# Changing a minibinder against a DinB-like protein, residue by residue

The target is a bacterial DinB-like domain-containing protein.

Target sequence: MSVEVTMVQTVIANWKLVVGRADKLFAGLSDTELEQEVAPGRNRLIYLLGHLTGAHDRMLALLRLGERLHPELDEPFGKLPDRAAAEIPSGETLKAAWLQVNATLLAGVEKLTPAEWIERHADVSEEDFVKEPGRNRLAVFLSRTSHLSFHVGQIILTRKK

Starting binder: ESLFEFIFEVFGKSEENREAYLVVVQNLENTQEIFLYLAEGDPERARQFFEEFEKDMRREDFQ

A model of the two together, with the target as the first chain:
Amino acid sequence: MSVEVTMVQTVIANWKLVVGRADKLFAGLSDTELEQEVAPGRNRLIYLLGHLTGAHDRMLALLRLGERLHPELDEPFGKLPDRAAAEIPSGETLKAAWLQVNATLLAGVEKLTPAEWIERHADVSEEDFVKEPGRNRLAVFLSRTSHLSFHVGQIILTRKK
Amino acid sequence: ESLFEFIFEVFGKSEENREAYLVVVQNLENTQEIFLYLAEGDPERARQFFEEFEKDMRREDFQ
């Protein structure tokens, strides 16, 4: 197995580990617990769930893997701050979307060759990519894995007494 | 302020928060290793990759 293939497999395995931790945390949260804020005056856990789901859904397009599944999440959980949207989906709906988006992401990235991992992401043109080759799929995927890790840490903090 | 310093400020001040801190820091350390690998061992190029990564990560909402 080539070193490049092993590296890609390791990147995917790390993402799966962090997603798996998030999956367990969210599955264990009641509707009441989802209303808890990560700290006084900060985002609620339900906002983090919608925010992470929307961010991962946007990654489908950003990695050029396919169509968005949940563009409706961008306004209430990306553009607007917590508590500003008139209505938001239920915790049950958001948990289902979270699992769906991540399964779709995984299926998409598992098809990529190592060479495809270092190709441009959707927000950079071919011309600009020549000058900025770091703006590739791998960089996006690592960035969003770390973003998820940060919020997993915040959620863990709410589960301590 | 580096990303590691930011993570320490958020998670690292209490032994109670050790699990959360380790989750985040370990992922960042793994990310640095991957960038060094992508840079073919060139530390200057790896640092540039990590700096772009840091900007993208800090632009995400950590509120």
């Amino acid at each position: 197995m080539s070193v490049e293939v092993t590296m890609v497999q390791t990147v995917i395995a790390n993402w799966k580990l962090v997603v798996g931790r998030a999956d367990k945390l969210f599955a264990g949260l009641s509707d009441t617990e989802l209303e808890q804020e990560v700290a006084p005056g900060r985002n609620r856990l339900i906002y983090l769930l919608g925010h992470l789901t929307g961010a991962h859904d946007r990654m489908l397009a950003l990695l050029r893997l396919g169509e968005r599944l949940h563009p409706e999440l961008d306004e209430p959980f990306g553009k607007l701050p917590d508590r500003a949207a008139a209505e938001i989906p239920s915790g049950e709906t958001l948990k289902a979307a979270w699992l769906q988006v991540n399964a779709t992401l995984l299926a998409g990235v598992e098809k990529l060759t190592p060479a495809e991992w270092i190709e441009r992401h959707a927000d950079v043109s071919e011309e600009d990519f020549v000058k900025e080759p770091g703006r590739n799929r791998l960089a996006v995927f690592l960035s969003r894995t770390s973003h998820l890790s940060f919020h997993v840490g915040q959620i863990i903090l709410t589960r301590k007494k | 302020e580096s990303l590691f310093e930011f993570i320490f400020e958020v998670f690292g001040k209490s032994e109670e928060n050790r699990e959360a801190y380790l989750v985040v820091v370990q992922n960042l350390e793994n990310t640095q290793e991957i960038f060094l690998y992508l840079a073919e061992g060139d530390p200057e190029r790896a640092r540039q990759f990590f700096e772009e990564f840091e900007k993208d990560m800090r632009r995400e909402d950590f509120q």

All structures and binding effects described here come from computation, and none has been measured.

## p.Leu28Phe

What happens when binder Leu28, which only grazes target Ser146, becomes phenylalanine? The change is predicted to be harmful, so the starting design remains the baseline. No reliable binding pose emerges, perhaps because the ring is too bulky for this spot.

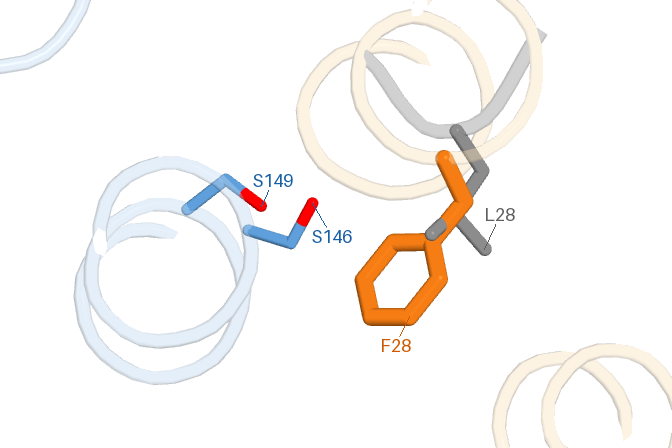
p.Leu28Phe, with the old side chain in gray, the new one in orange, and target Ser146 and Ser149 in blue. The close-ups each come from a single predicted structure, whose polar contacts are dashed; a bond that most other predictions lack is treated as absent in the text.

## p.Phe6Leu

Binder Phe6, in the first helix, rests against target Phe150. Can leucine do the same job? The swap is predicted to be harmless, but offers no advantage and is not kept. Leucine still meets Phe150, suggesting that this contact does not require an aromatic ring.

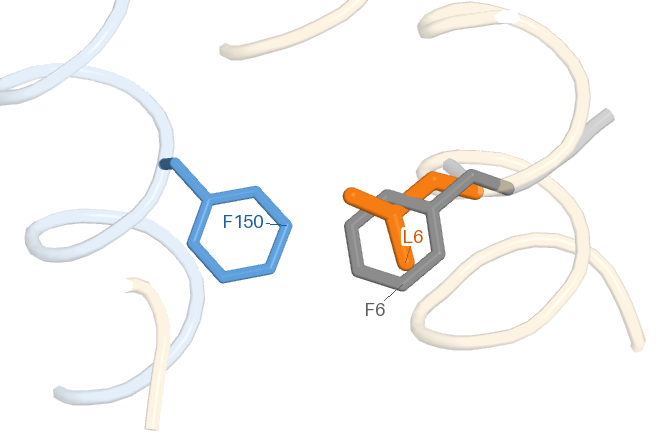
p.Phe6Leu beside target Phe150.

## p.Asp61Ser

In the binder's tail, Asp61 makes a backbone hydrogen bond to target His151. How does serine fare? The predicted effect is neutral, and the baseline stands. Ser61 keeps that bond and adds backbone bonds to target His51 and His147, a reminder that extra modelled contacts need not improve a design.

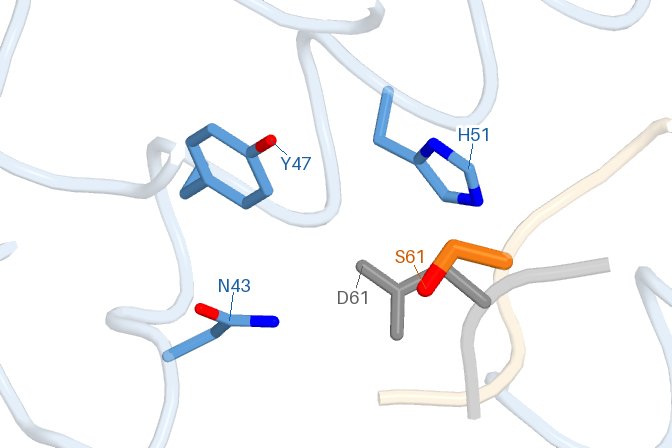
p.Asp61Ser with target Asn43, Tyr47 and His51.

## p.Phe62Arg

Can arginine replace binder Phe62, a tail residue lying against target Phe150? This is predicted to weaken binding, and phenylalanine stays. The candidate cannot be placed with confidence, plausibly because a charged side chain covers the target's aromatic ring poorly.

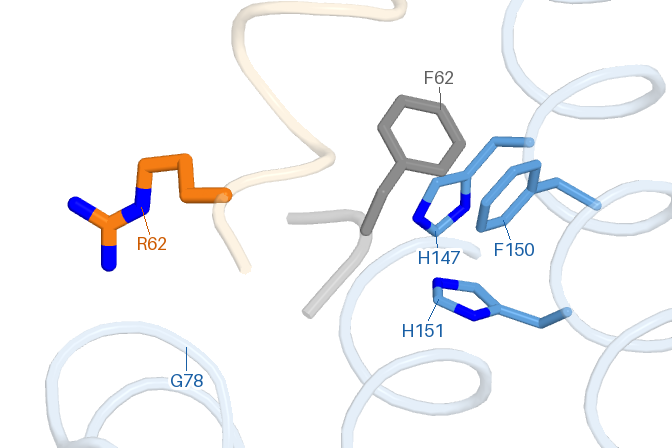
p.Phe62Arg laid onto the baseline pose, near target Gly78, His147, Phe150 and His151.

## p.Ile34Leu

Ile34, in the binder's second helix, nestles among target Met7, Val11 and Leu142. Does switching to its isomer leucine matter? The predicted effect is negative, so the change is dropped. No dependable complex is found. Both residues are hydrophobic, so the fit probably depends on where the side chain branches.

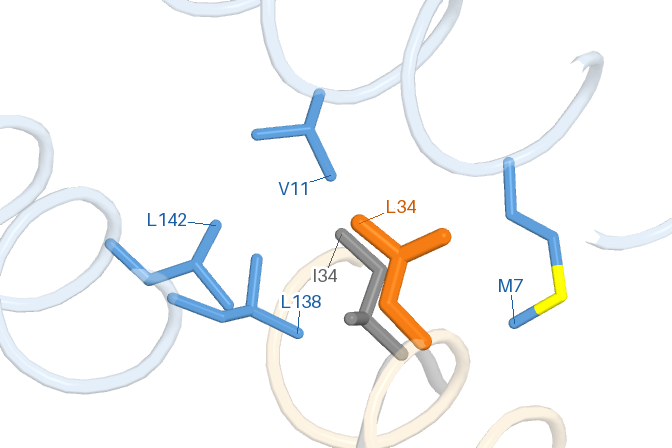
p.Ile34Leu among target Met7, Val11, Leu138 and Leu142.

## p.Met57Phe

Met57, in the binder's third helix, contacts target Ser146. What does phenylalanine do here? It is predicted to leave binding about the same and is not adopted. The ring keeps the Ser146 contact, so there appears to be room for a larger nonpolar group.

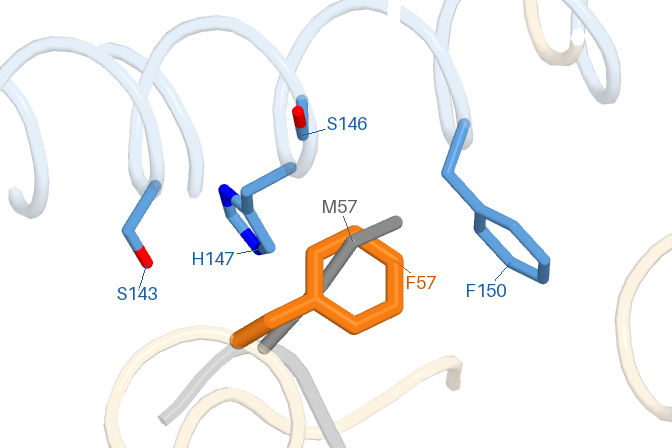
p.Met57Phe with target Ser143, Ser146, His147 and Phe150.

## p.Glu19His

What if binder Glu19, which leans on target Ile156 from the second helix, becomes histidine? The change is predicted to be harmful and is set aside. The pose is uncertain, but losing a negative charge near target Lys160 is one possible cause.

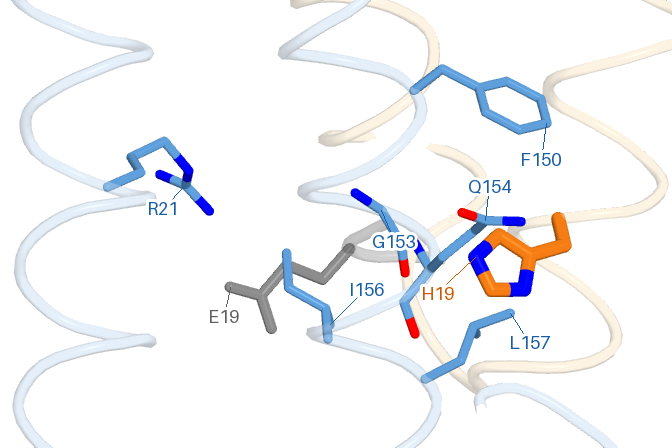
p.Glu19His overlaid on the baseline pose, with target residues including Arg21, Ile156 and Leu157.

## p.Phe6Met

How does flexible methionine compare with binder Phe6, which touches target Phe150? It is predicted to be harmless, without displacing the baseline. Met6 makes no lasting target contact, which suggests that binder Ile7, Val10 and Phe11 cover Phe150 well enough without it.

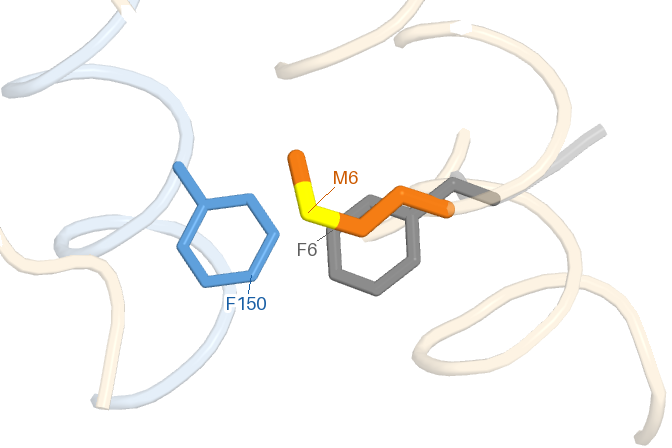
p.Phe6Met near target Phe150.

## p.Leu38Val

Binder Leu38 meets target Leu138 from the end of the second helix. Will valine serve? Binding is predicted to weaken, so leucine is retained. The candidate has no trustworthy pose. Valine may be too short to reach across, and it is also less suited to helices.

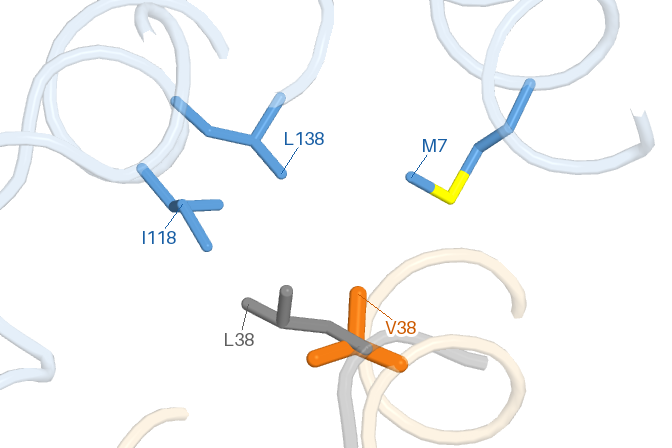
p.Leu38Val laid onto the baseline pose, with target Met7, Ile118 and Leu138.

## p.Met57Arg

What comes of putting arginine in place of binder Met57, next to target Ser146? The predicted effect is negative, and the baseline holds. No convincing binding mode appears. Since phenylalanine is tolerated here, charge is a likelier problem than bulk alone.

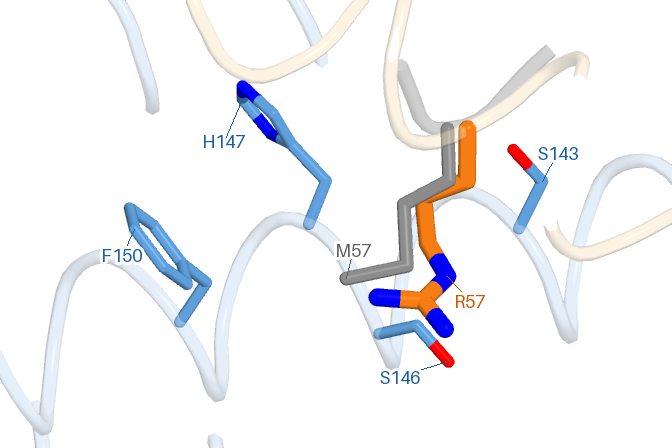
p.Met57Arg with target Ser143, Ser146, His147 and Phe150.

## p.Tyr37Met

Tyr37, in the binder's second helix, sits against target Met7. How does methionine fare in its place? The change is predicted to be helpful, and this candidate becomes the baseline.

Met37 touches target Thr6 as well as Met7. Elsewhere, binder Leu38 gains contact with target Met7, binder Asn30 meets target Asn14, and binder Asp56 hydrogen-bonds to target Ser143. A flexible, nonpolar chain may follow the target helix more closely than a rigid ring, letting its neighbors settle in too.

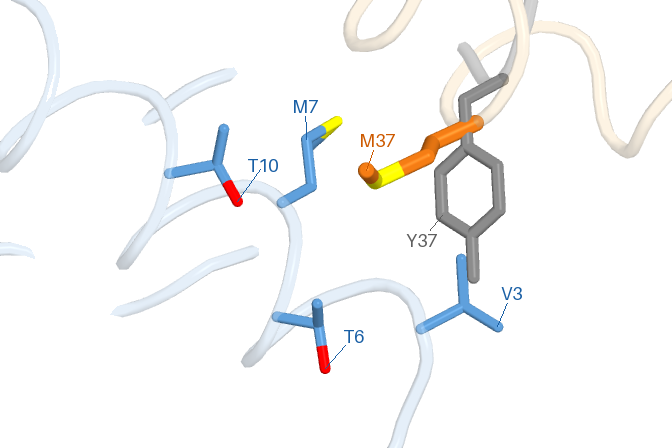
p.Tyr37Met alongside target Val3, Thr6, Met7 and Thr10.

## p.Val24Gln

Binder Val24, midway along the second helix, only brushes target Ser149, Phe150 and Gly153. What does the longer, polar glutamine do? It is predicted to weaken binding and is not carried forward.

Gln24 presses against target Ser149 and hydrogen-bonds to it and to the backbone at Ser149 and Phe150, while binder Glu19 gains a salt bridge to target Lys160. These gains do not explain the result. Possibly the bonds fail to repay the cost of stripping water from the amide.

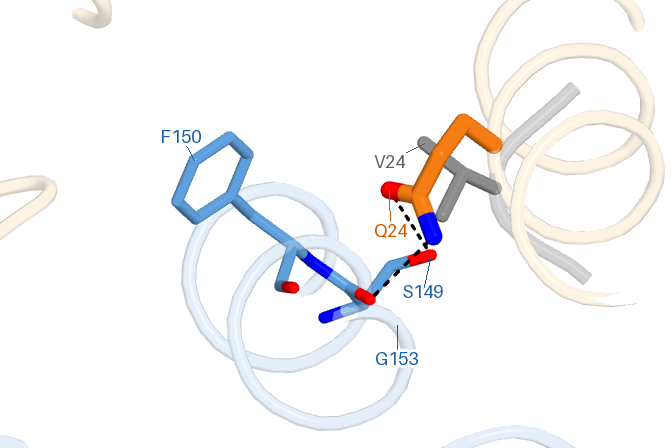
p.Val24Gln facing target Ser149, Phe150 and Gly153.

## p.Phe62Gly

In the current baseline, binder Phe62 contacts target His147 and Phe150. What if glycine takes its place? The predicted effect is strongly negative, and the change is discarded. No clear pose remains. Removing the ring probably exposes that surface, and glycine may also loosen the tail.

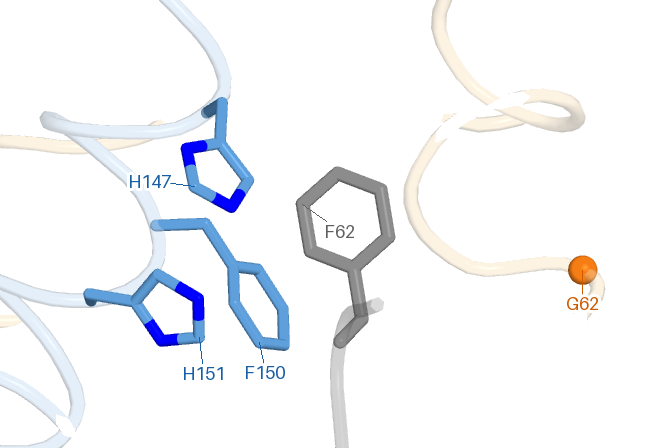
p.Phe62Gly superimposed on the baseline pose, with target His147, Phe150 and His151.

## p.Phe62Gln

Could glutamine stand in for binder Phe62 against target His147 and Phe150? The swap is predicted to be harmful, leaving the baseline as it is. The binder's placement is again unreliable. A neutral polar side chain seems unable to replace the ring's broad, nonpolar face.

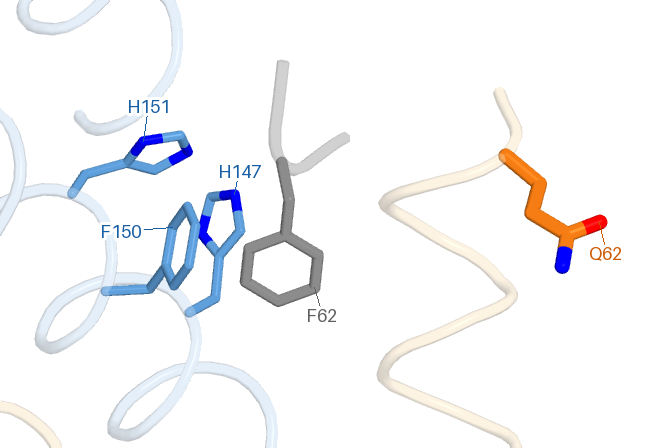
p.Phe62Gln laid onto the baseline pose, beside target His147, Phe150 and His151.

## p.Phe62Arg with Met37 present

How does arginine compare with binder Phe62, against target His147 and Phe150, now that the baseline carries Met37? It is predicted to weaken binding greatly and is rejected. No credible pose is found. Together, the glycine, glutamine and arginine results point to a preference for a large hydrophobic residue.

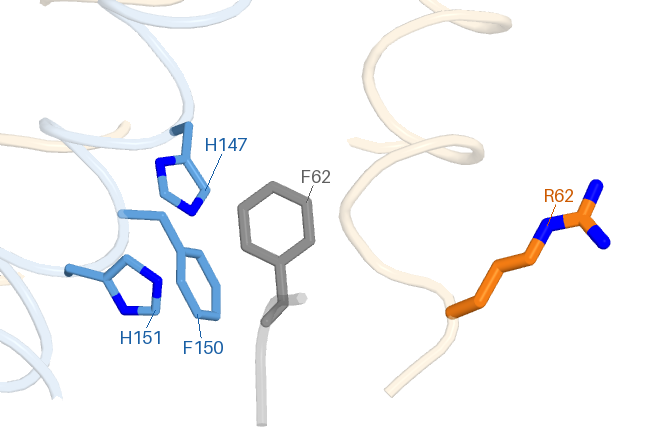
p.Phe62Arg overlaid on the baseline pose, with target His147, Phe150 and His151.

## p.Phe53His

Phe53, in the binder's third helix, lies across target Leu142, Ser143 and Ser146. What happens with histidine? Binding is predicted to strengthen greatly, and His53 joins Met37 in the baseline.

His53 keeps the Leu142 contact and forms a hydrogen bond to Ser146. Binder Val23 also reaches target Ile156, while binder Asp56 loses its bond to target Ser143. Histidine probably suits this partly polar patch because it offers both a flat ring for the leucine and a bonding nitrogen for the serine hydroxyl.

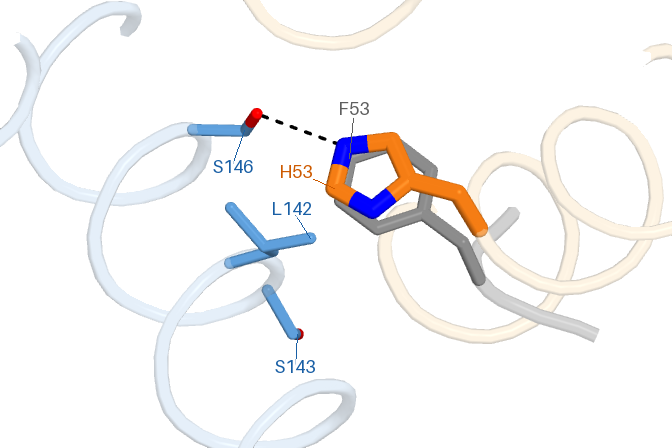
p.Phe53His with target Leu142, Ser143 and Ser146.

## p.Phe49Tyr

Binder Phe49, also in the third helix, has no persistent target contact in this baseline. Does tyrosine's added hydroxyl make a difference? The predicted effect is neutral, so phenylalanine stays. Tyr49 finds no steady partner on the target either, which likely explains the indifference.

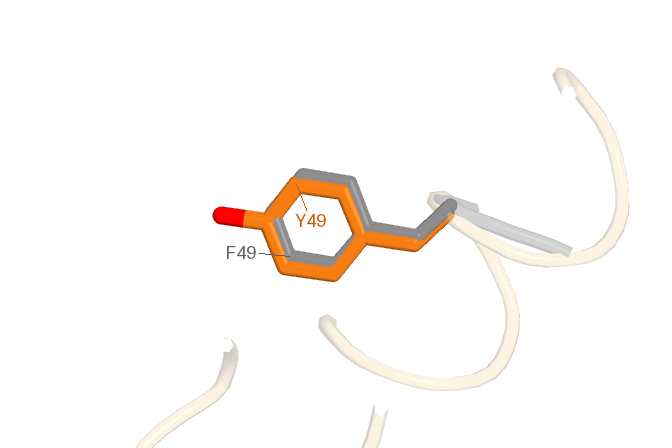
p.Phe49Tyr, with no target residue close enough to draw.

## p.Asp56Lys

Binder Asp56 now only skims target Ser143. What does reversing its charge with lysine do? The change is predicted to be very harmful and is not kept.

Lys56 makes no stable target contact, and the binder shifts, separating its Ile7 from target Phe150 and its Val23 from target Ile156. Repulsion from target Arg144 is a plausible cause, since Asp56 forms a salt bridge with it in the p.Phe6Leu candidate.

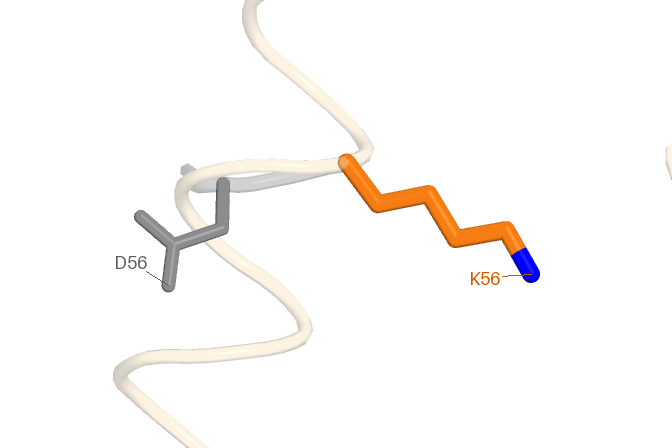
p.Asp56Lys, with the old binder laid onto the new pose and no target residue near enough to draw.

## p.Leu38Arg

Binder Leu38 now rests on target Met7 and Leu138. Can arginine occupy that position? The predicted effect is strongly negative, and leucine remains. The modelled complex is unreliable, probably because a charged group is costly to bury between nonpolar side chains.

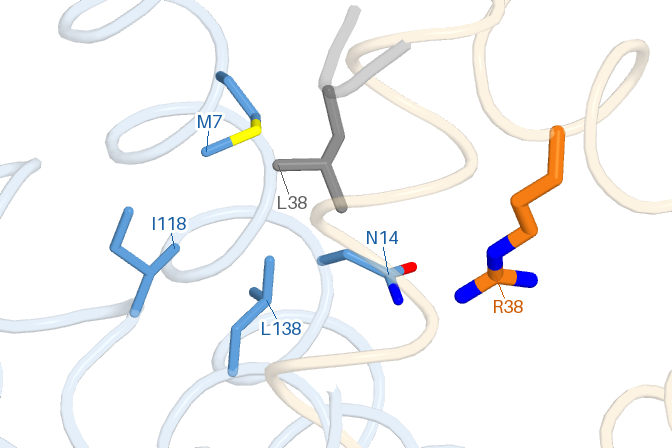
p.Leu38Arg laid onto the baseline pose, with target Met7, Asn14, Ile118 and Leu138.

## The design with p.Tyr37Met and p.Phe53His

The best design overall carries p.Tyr37Met and p.Phe53His. It is predicted to bind far better than the starting design, and its interface is modelled with confidence.

Final binder: ESLFEFIFEVFGKSEENREAYLVVVQNLENTQEIFLMLAEGDPERARQFFEEHEKDMRREDFQ

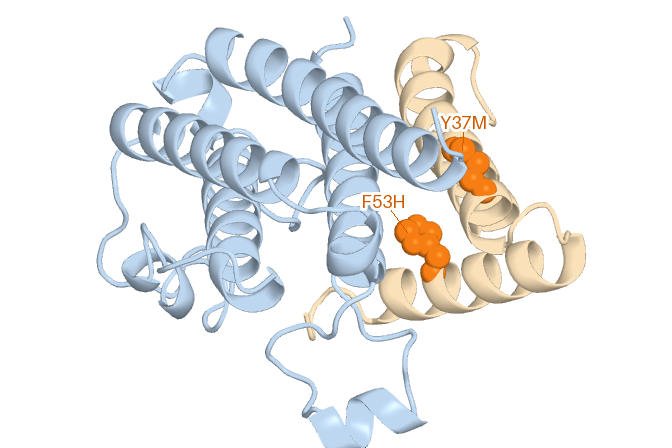
The final complex, with the target in pale blue, the binder in pale orange, and the changed side chains Met37 and His53 as orange spheres.

## What this target wants from a binder

The predictions favor well-fitted nonpolar side chains around target Met7, Val11, Leu138 and Leu142. On the binder, that means isoleucine over leucine at 34, leucine over valine or arginine at 38, and methionine over tyrosine at 37. In the final model, Met37 lies along target Val3, Thr6, Met7 and Thr10.

Near the center, they favor suitably placed polar groups. Binder His53 combines contact with target Leu142 and a hydrogen bond to target Ser146. Binder Gln26, Asn27 and Asn30 supply further bonds around target Arg21, Asn14 and Ser146, though these positions are untested. Binder position 57 accepts either methionine or phenylalanine.

Target Phe150, Ile156 and Leu157 present another hydrophobic surface, covered by binder residues including Ile7, Val10, Phe11, Ala20 and Val23. Binder Phe6 tolerates leucine or methionine. Binder Phe62 is best kept, since every replacement tried is predicted to be harmful, even though it is not among the final model's steady contacts.

The predictions argue against positive charge at binder positions 38, 56, 57 and 62, histidine in place of Glu19, and glutamine in place of Val24. Added hydrogen bonds alone are no guarantee of improvement: the favored side chains appear to match both the shape and the polarity of the surface they face.